Engineer: The target is a DUF4390 domain-containing protein from Gammaproteobacteria: MQKNNNCHPGPVATLVVLAAMLCTGTLHAQDMGLEIRHASTRLNAGVWYLDARIDYRLNRETLEALQSGIPLTFELQVEVARNRRWLPDEDVALLRQYFELSWQPLAEGYLVRNKNSGYQRTHTTLYAALNDLGRITSLPLIDAAIIDESEEYDVSLRAVLDQQQLPGPLRMLTFWDDGFTLESEWYRWRLKPEKES

The starting nanobody, numbered sequentially like the target, is: QVQLQESGGGSVQAGGSLKLSCAASGRILIVLIVGWFRQAPGQDREFVATILQFGTAFYADSVKGRFTISRDNAKNTGYLQMNSLKPEDTAVYYCAAFILLRDSSGNPKDYWGQGTQVTVSS

Folding the sequences together gives this model.
Amino acid sequence: MQKNNNCHPGPVATLVVLAAMLCTGTLHAQDMGLEIRHASTRLNAGVWYLDARIDYRLNRETLEALQSGIPLTFELQVEVARNRRWLPDEDVALLRQYFELSWQPLAEGYLVRNKNSGYQRTHTTLYAALNDLGRITSLPLIDAAIIDESEEYDVSLRAVLDQQQLPGPLRMLTFWDDGFTLESEWYRWRLKPEKES
Amino acid sequence: QVQLQESGGGSVQAGGSLKLSCAASGRILIVLIVGWFRQAPGQDREFVATILQFGTAFYADSVKGRFTISRDNAKNTGYLQMNSLKPEDTAVYYCAAFILLRDSSGNPKDYWGQGTQVTVSS
Repeated sequence: MQKNNNCHPGPVATLVVLAAMLCTGTLHAQDMGLEIRHASTRLNAGVWYLDARIDYRLNRETLEALQSGIPLTFELQVEVARNRRWLPDEDVALLRQYFELSWQPLAEGYLVRNKNSGYQRTHTTLYAALNDLGRITSLPLIDAAIIDESEEYDVSLRAVLDQQQLPGPLRMLTFWDDGFTLESEWYRWRLKPEKES
Repeated sequence: QVQLQESGGGSVQAGGSLKLSCAASGRILIVLIVGWFRQAPGQDREFVATILQFGTAFYADSVKGRFTISRDNAKNTGYLQMNSLKPEDTAVYYCAAFILLRDSSGNPKDYWGQGTQVTVSS
């Protein structure tokens, strides 16, 4: 067939895929990211609640910024959509929550703050602070009256670093450098009717 | 209350060097970030370089290898060493800093200098 196997991958796609995978995989596997480990919803007393576990693995640039005293704001994006058999899904709700992680030099600790509720905790180690940041427990999502039990709904969750909350000297950098781009993939599950707990 | 004093601008021939300084003064607790930006006439302000408190630095592609940002934390001063200057580097250069003040407000803020002219002639 072909005696030049080095030229055999006729599809340039084979070489492009290998090069892209090597570059992308090396960078993302070592230094990125935010990952939704699991997420679920439950109904309680007429309200749907979100529970989730998010791994926050900061890259070198964001870790140095944090340890230099620059606050990092993470946006938790939750979307609820109604499935439609013959039409595109209908957007039902969008919830955004903002969590701040900061180093507090005088307290010698890390502050985790929910900017929507104002609740906050301080941790002596970064590891404990990142675990606290990643634990979402009983976050109110949507009133059950909006959900029709005869319909199917999907919930999608993503976490991103909010670049608009960065200081001006860093914010303008983000047009040119991905060092402050941190985001998870969308994590999606079915909103399942359950017996109220 | 906070002043950013830029210095070191001027005119040079292509291939020359200049060193810009940005000294921050006031009731400063910590200078968290120092950055340099530039604006040529009729153009948008452009990122040049930024340095974090402990030395991590970022550069625009157009200046990598030619410019070096540094800082002296004891003096609350940032520097931009500009080598191998080109006519395209002609602009007003602005220092920016993200600073936490000693006052009880507790929130760092952005501050900008008034700019210093750099002119590179061919």

All structures and binding changes here are computed predictions, not measurements.

Does L52R+D110W disrupt the binder's association with the target?

Analyst: Yes, predicted association is severely disrupted. In the starting design, our baseline, CDR2's L52 rests against target E64, A65 and L170, while CDR3's D110 hydrogen-bonds to the backbone of target G168. The candidate has no reliable pose, and either bulkier side chain could be responsible.

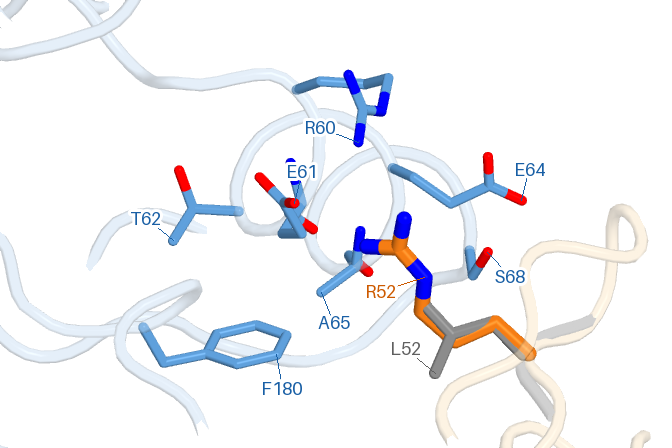
L52R overlaid on the earlier pose, with the old side chain gray, the new one orange, and target residues including E64, A65 and S68 blue. Dashes in these pictures mark polar contacts in a single prediction; some don't hold up in repeat predictions, and the text doesn't count them.

Engineer: Is the F54V version a better binder than the baseline?

Analyst: Yes, it is predicted to be better. In CDR2, valine keeps phenylalanine's contact with target S68 and adds a backbone hydrogen bond to it. Binder Q53 also reaches S68, and binder F98 reaches target P71. Removing the ring may let the loop settle closer. F54V enters the baseline.

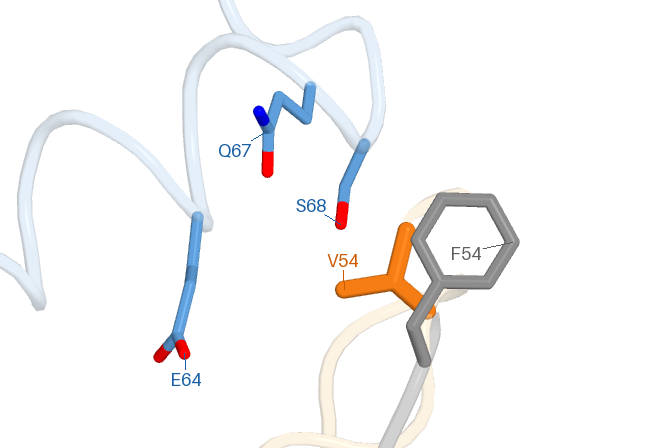
F54V beside target E64, Q67 and S68.

Engineer: Does V54L+A97R make a better or a worse binder?

Analyst: Neither; predicted binding stays comparable. Leucine keeps the S68 interactions and adds target Q67, while CDR3 position 97 only grazes target P169 with either side chain. Binder I30 gains target P105, but binder T50 trades its hydrogen bond to P169 for packing, and L52 loses target E64. The baseline stands.

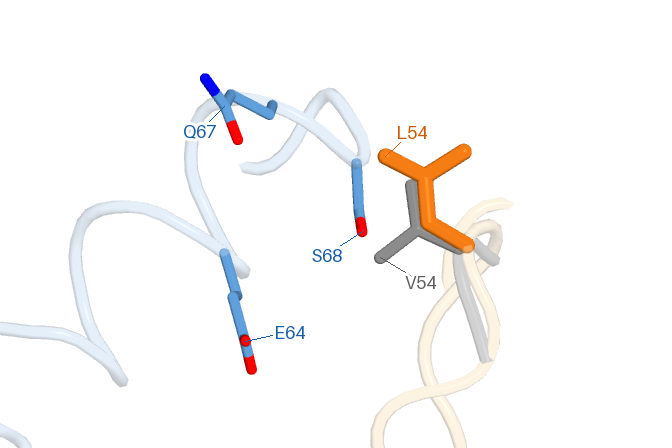
V54L beside target E64, Q67 and S68.

Engineer: Is complex formation favored or disfavored by T50Q+D110G?

Analyst: Strongly disfavored in the model, with no dependable pose. In the baseline, CDR2's T50 and CDR3's D110 hydrogen-bond to the target backbone at P169 and G168, respectively. Glycine cannot make a side-chain bond and glutamine may be too long, but their effects cannot be separated.

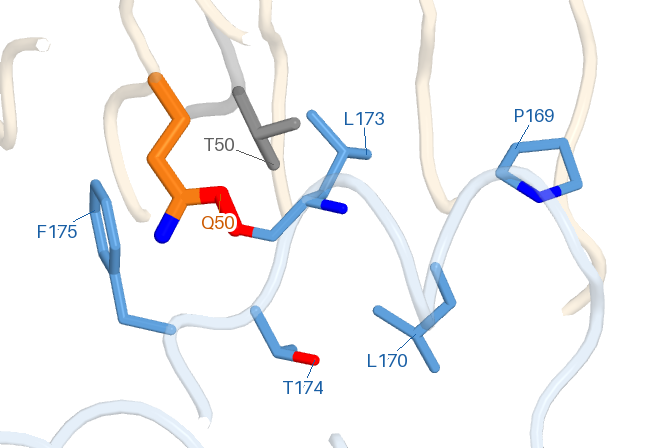
T50Q beside target P169, L170 and L173.

Engineer: Would T50I+Q53L disrupt binding?

Analyst: No, it enhances predicted binding. Isoleucine gives up the hydrogen bond and nestles against target P169, L170 and L173, a nonpolar patch that plausibly suits it. Binder L53 keeps glutamine's contact with target S68 and adds a backbone hydrogen bond. The pair wins although binder I33 loses P169 and L52 loses L170. Both carry forward, with neither credited alone.

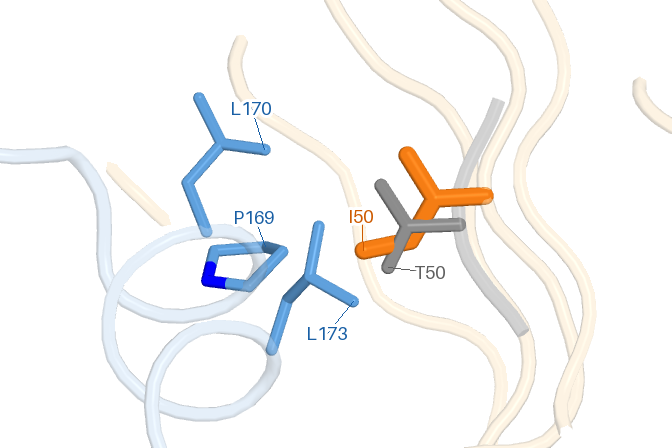
T50I beside target P169, L170 and L173.

Engineer: Does L29I+L52R disrupt association?

Analyst: Yes, the model predicts severe disruption and finds no trustworthy pose. CDR1's L29 only brushes target L106 in the baseline, whereas L52 sits against target E64 and A65. Arginine at 52 now features in two large losses, so it is the likelier cause, though it is never tried alone.

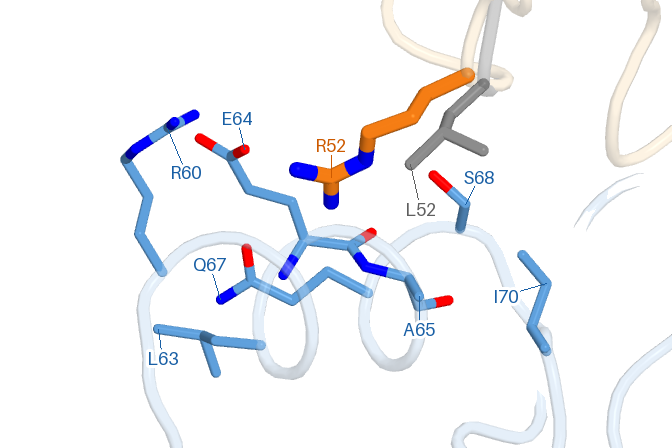
L52R overlaid on the earlier pose, near target E64, A65 and S68.

Engineer: Is the R102S version better than the baseline?

Analyst: No, they are predicted to be on par. Neither residue at this CDR3 position touches the target consistently. Binder D110 loses its packing against target P167 at no evident cost, and R102 stays.

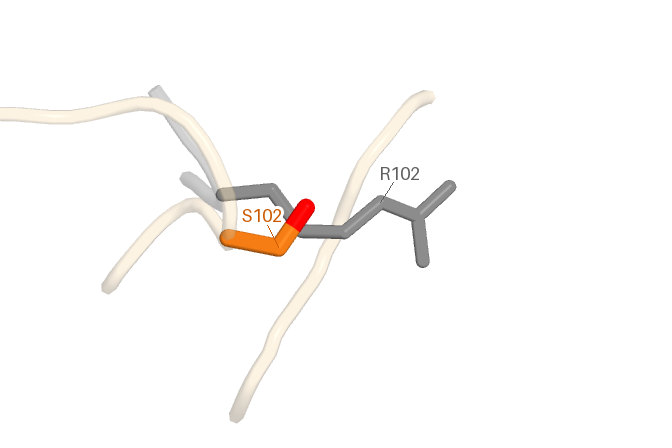
R102S, with no target residue close enough to draw.

Engineer: Does L52H+F98Y make a better or a worse binder?

Analyst: A much worse one, by prediction, with no credible pose. Baseline L52 contacts target E64 and A65, and CDR3's F98 lies against target I70, P71 and P167. Both substitutions bring polar groups to nonpolar positions, so either might fit poorly.

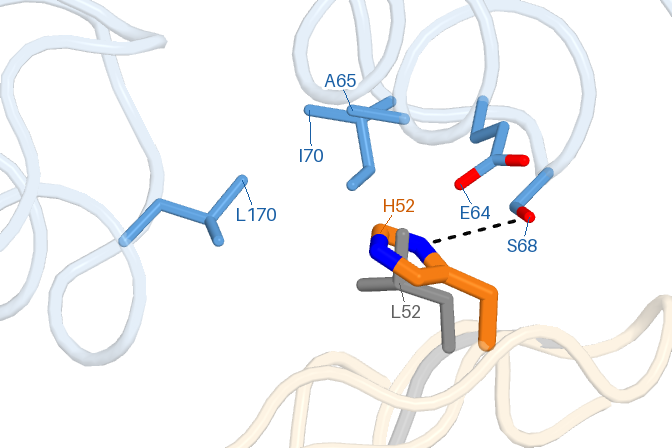
L52H beside target E64, A65, I70 and L170.

Engineer: Is complex formation favored or disfavored by N107G?

Analyst: Neither; computed formation is unaffected. This CDR3 position makes no lasting target contact before or after, and binder D110 again lets go of target P167. We keep N107.

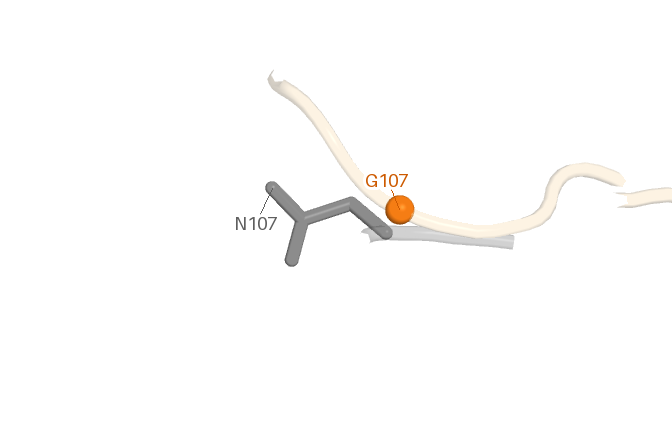
N107G, with no target residue within drawing range.

Engineer: Would A57T disrupt binding?

Analyst: No, binding is expected to improve. Neither alanine nor threonine at this CDR2 position holds a target contact, so the contacts don't explain the gain. A57T joins the baseline.

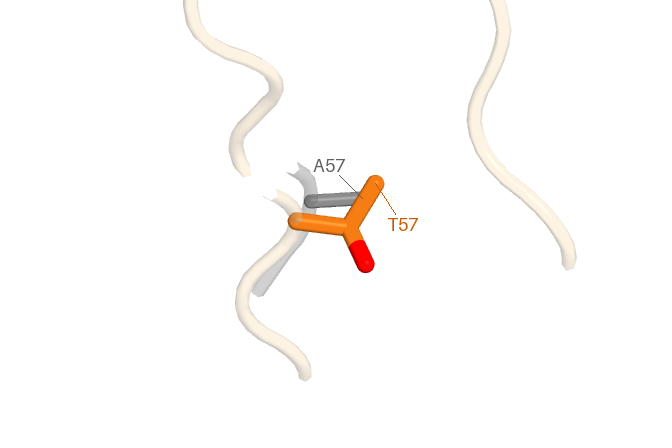
A57T, with no target residue near enough to show.

Engineer: Does S104V disrupt association?

Analyst: No, predicted association is unaffected. This CDR3 position has no stable target contact as serine or valine. Binder I30 picks up target P105 without a clear benefit, so S104 remains.

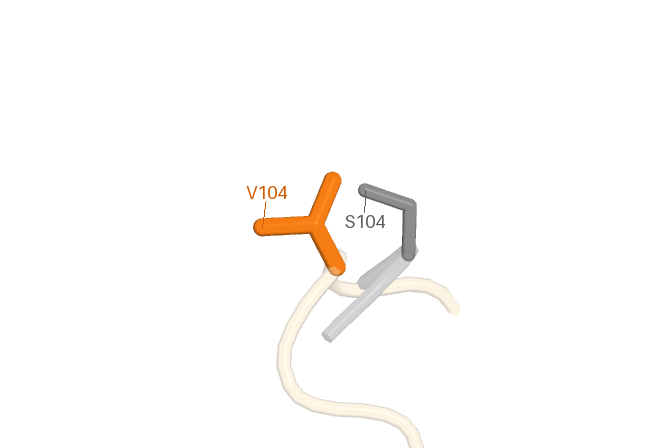
S104V, with no target residue close enough to appear.

Engineer: Is the F58M version better than the baseline?

Analyst: No, it is predicted to be poorer. CDR2's F58 spans target E61, L173 and F180. Methionine keeps E61 and F180 but loses L173, although binder L52 regains target E64. A flexible chain probably covers this surface less well than a flat ring.

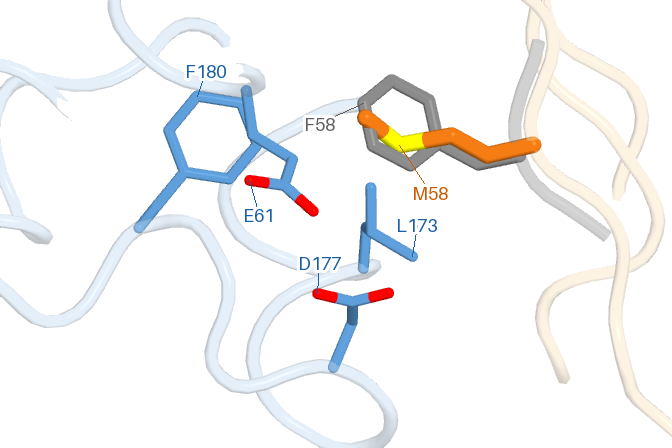
F58M beside target E61, L173 and F180.

Engineer: Does L52V make a better or a worse binder?

Analyst: A far worse one in the prediction. Leucine contacts target A65, whereas the shorter valine meets target S68 and I70 instead. This isolates position 52 as sensitive. Alongside the arginine and histidine candidates, it suggests that leucine's shape matters and being nonpolar is not enough.

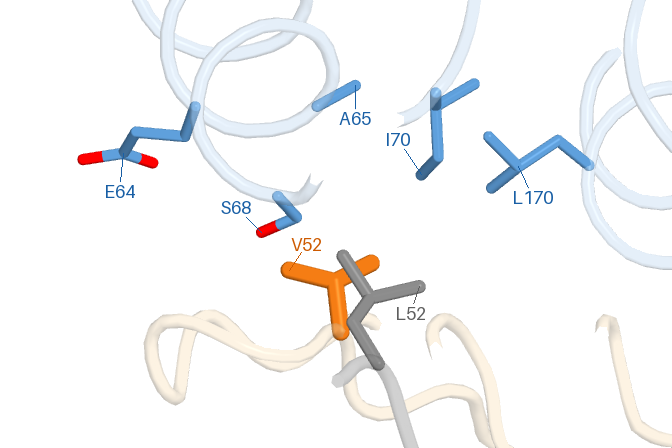
L52V beside target A65, S68 and I70.

Engineer: Is complex formation favored or disfavored by I28T+I33L?

Analyst: Favored, according to the model. In CDR1, position 28 has no persistent target contact either way, and L33 touches the same target residues as isoleucine: I70, P167, P169 and L170. CDR3's L100 gains target P105 and L106, which may explain the improvement, though neither substitution is isolated. Both enter the baseline.

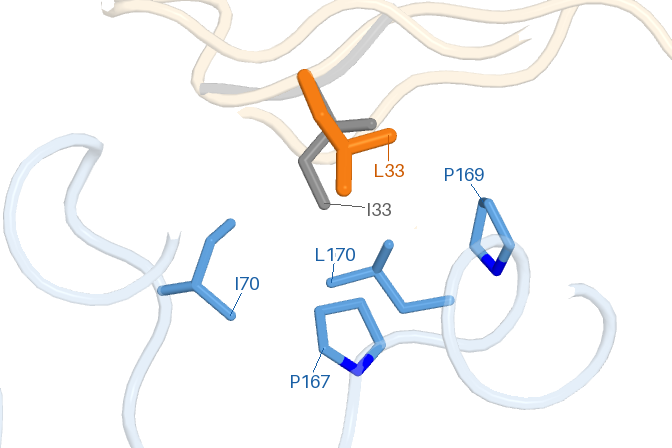
I33L, with the old binder overlaid on the new pose, beside target I70, P167, P169 and L170.

Engineer: Would F58Y disrupt binding?

Analyst: No, predicted binding looks undisturbed. Tyrosine keeps target E61 and L173 but loses F180, and binder L100 loses target L106. The shared six-membered ring seems sufficient, with no evident benefit from the hydroxyl. F58 stays.

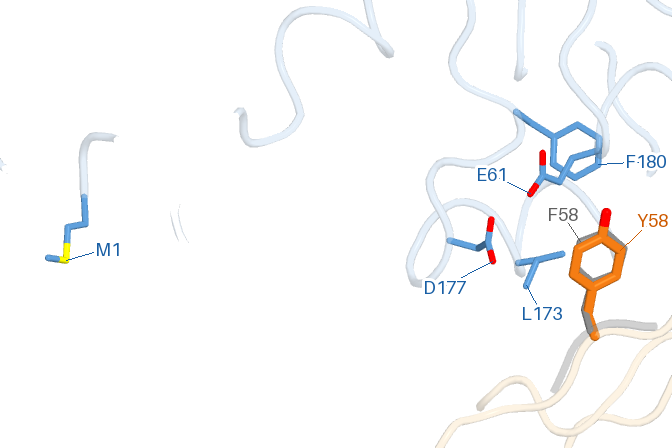
F58Y beside target E61, L173 and F180.

Engineer: Does T56R disrupt association?

Analyst: No, modelled association is about the same. CDR2's T56 touches and hydrogen-bonds to target E64. Arginine forms salt bridges with target E61 and E64 but also approaches the positive target R60. That repulsion may offset the attraction, and T56 is retained.

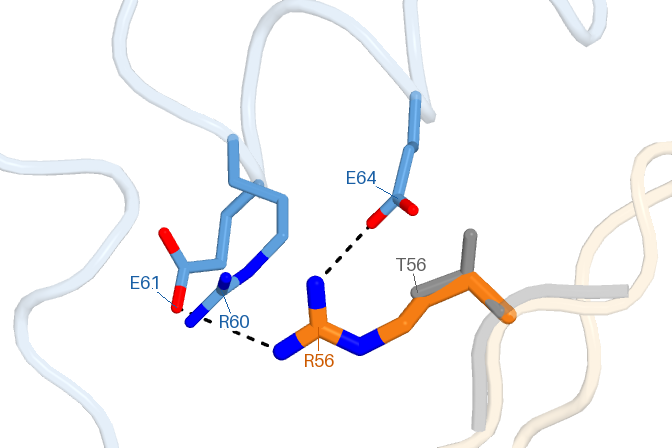
T56R beside target R60, E61 and E64.

Engineer: Is the F58H version better than the baseline?

Analyst: No, the model rates it poorer. Histidine holds on to target L173 but loses E61 and F180. Its smaller, more polar ring apparently cannot bridge the surface as phenylalanine and tyrosine do.

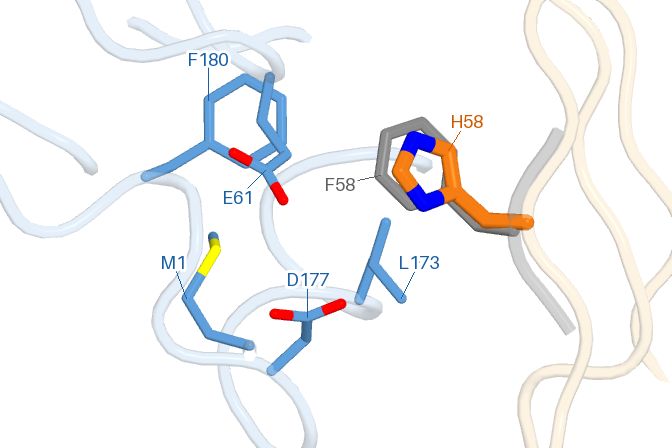
F58H beside target E61, L173 and F180.

Engineer: Does F58K+D110Q make a better or a worse binder?

Analyst: A much worse predicted binder. Lysine forms salt bridges with target E61 and D177 and keeps L173, but loses F180. Glutamine preserves the hydrogen bond to target G168 while shifting its packing from P167 to P169. Binder F47 also loses target W176, and binder A96 loses P169. The salt bridges seem not to repay the lost packing, though either substitution could drive the decline.

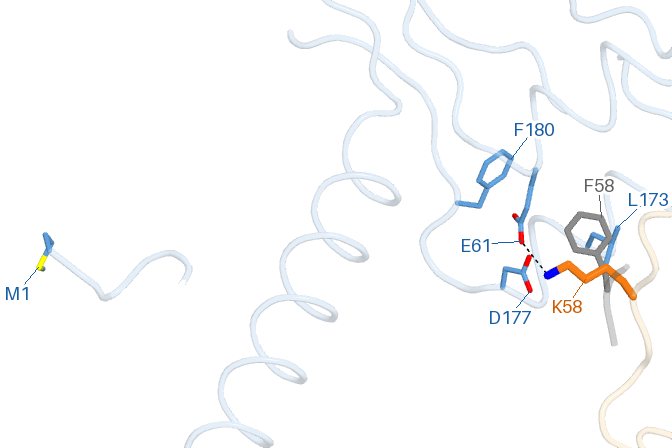
F58K beside target E61, L173, D177 and F180.

Engineer: Which design is best overall?

Analyst: The one carrying I28T+I33L+T50I+Q53L+F54V+A57T. It is predicted to bind far better than the start, with a confidently modelled interface: QVQLQESGGGSVQAGGSLKLSCAASGRTLIVLLVGWFRQAPGQDREFVAIILLVGTTFYADSVKGRFTISRDNAKNTGYLQMNSLKPEDTAVYYCAAFILLRDSSGNPKDYWGQGTQVTVSS

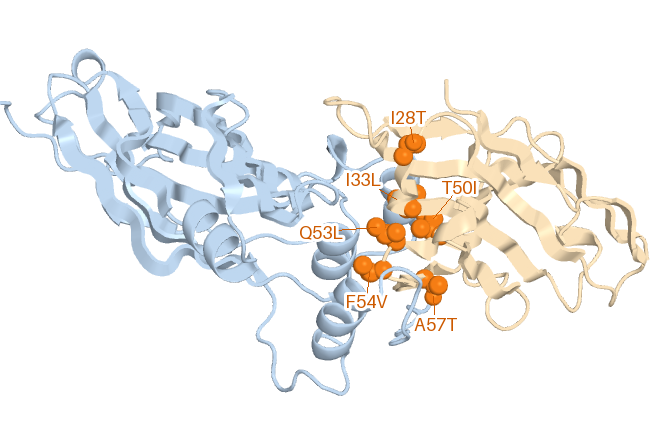
The final complex, with the target pale blue, the binder pale orange and side chains that differ from the start as orange spheres.

Engineer: What does this target want from a binder?

Analyst: The predictions favor nonpolar coverage of the target's I70 and its P167 to W176 stretch. Binder L33, I50 and F98 supply it, alongside framework F37 and W112 on target M172 and F47 on target L173 and W176. Binder L100 extends the interface to target P105 and L106.

In CDR2, they favor leucine at 52, an aliphatic residue at 54, and phenylalanine or tyrosine at 58. The backbone at binder 53 and 54 hydrogen-bonds to target S68, while threonine or arginine at 56 engages target E64. Keeping binder D110 against target G168 is prudent, although its replacements all come paired with other substitutions.

They argue against replacing binder L52, using methionine or histidine at 58, or counting on extra salt bridges. The substitutions tried at CDR3 positions 102, 104 and 107 offer no predicted gain.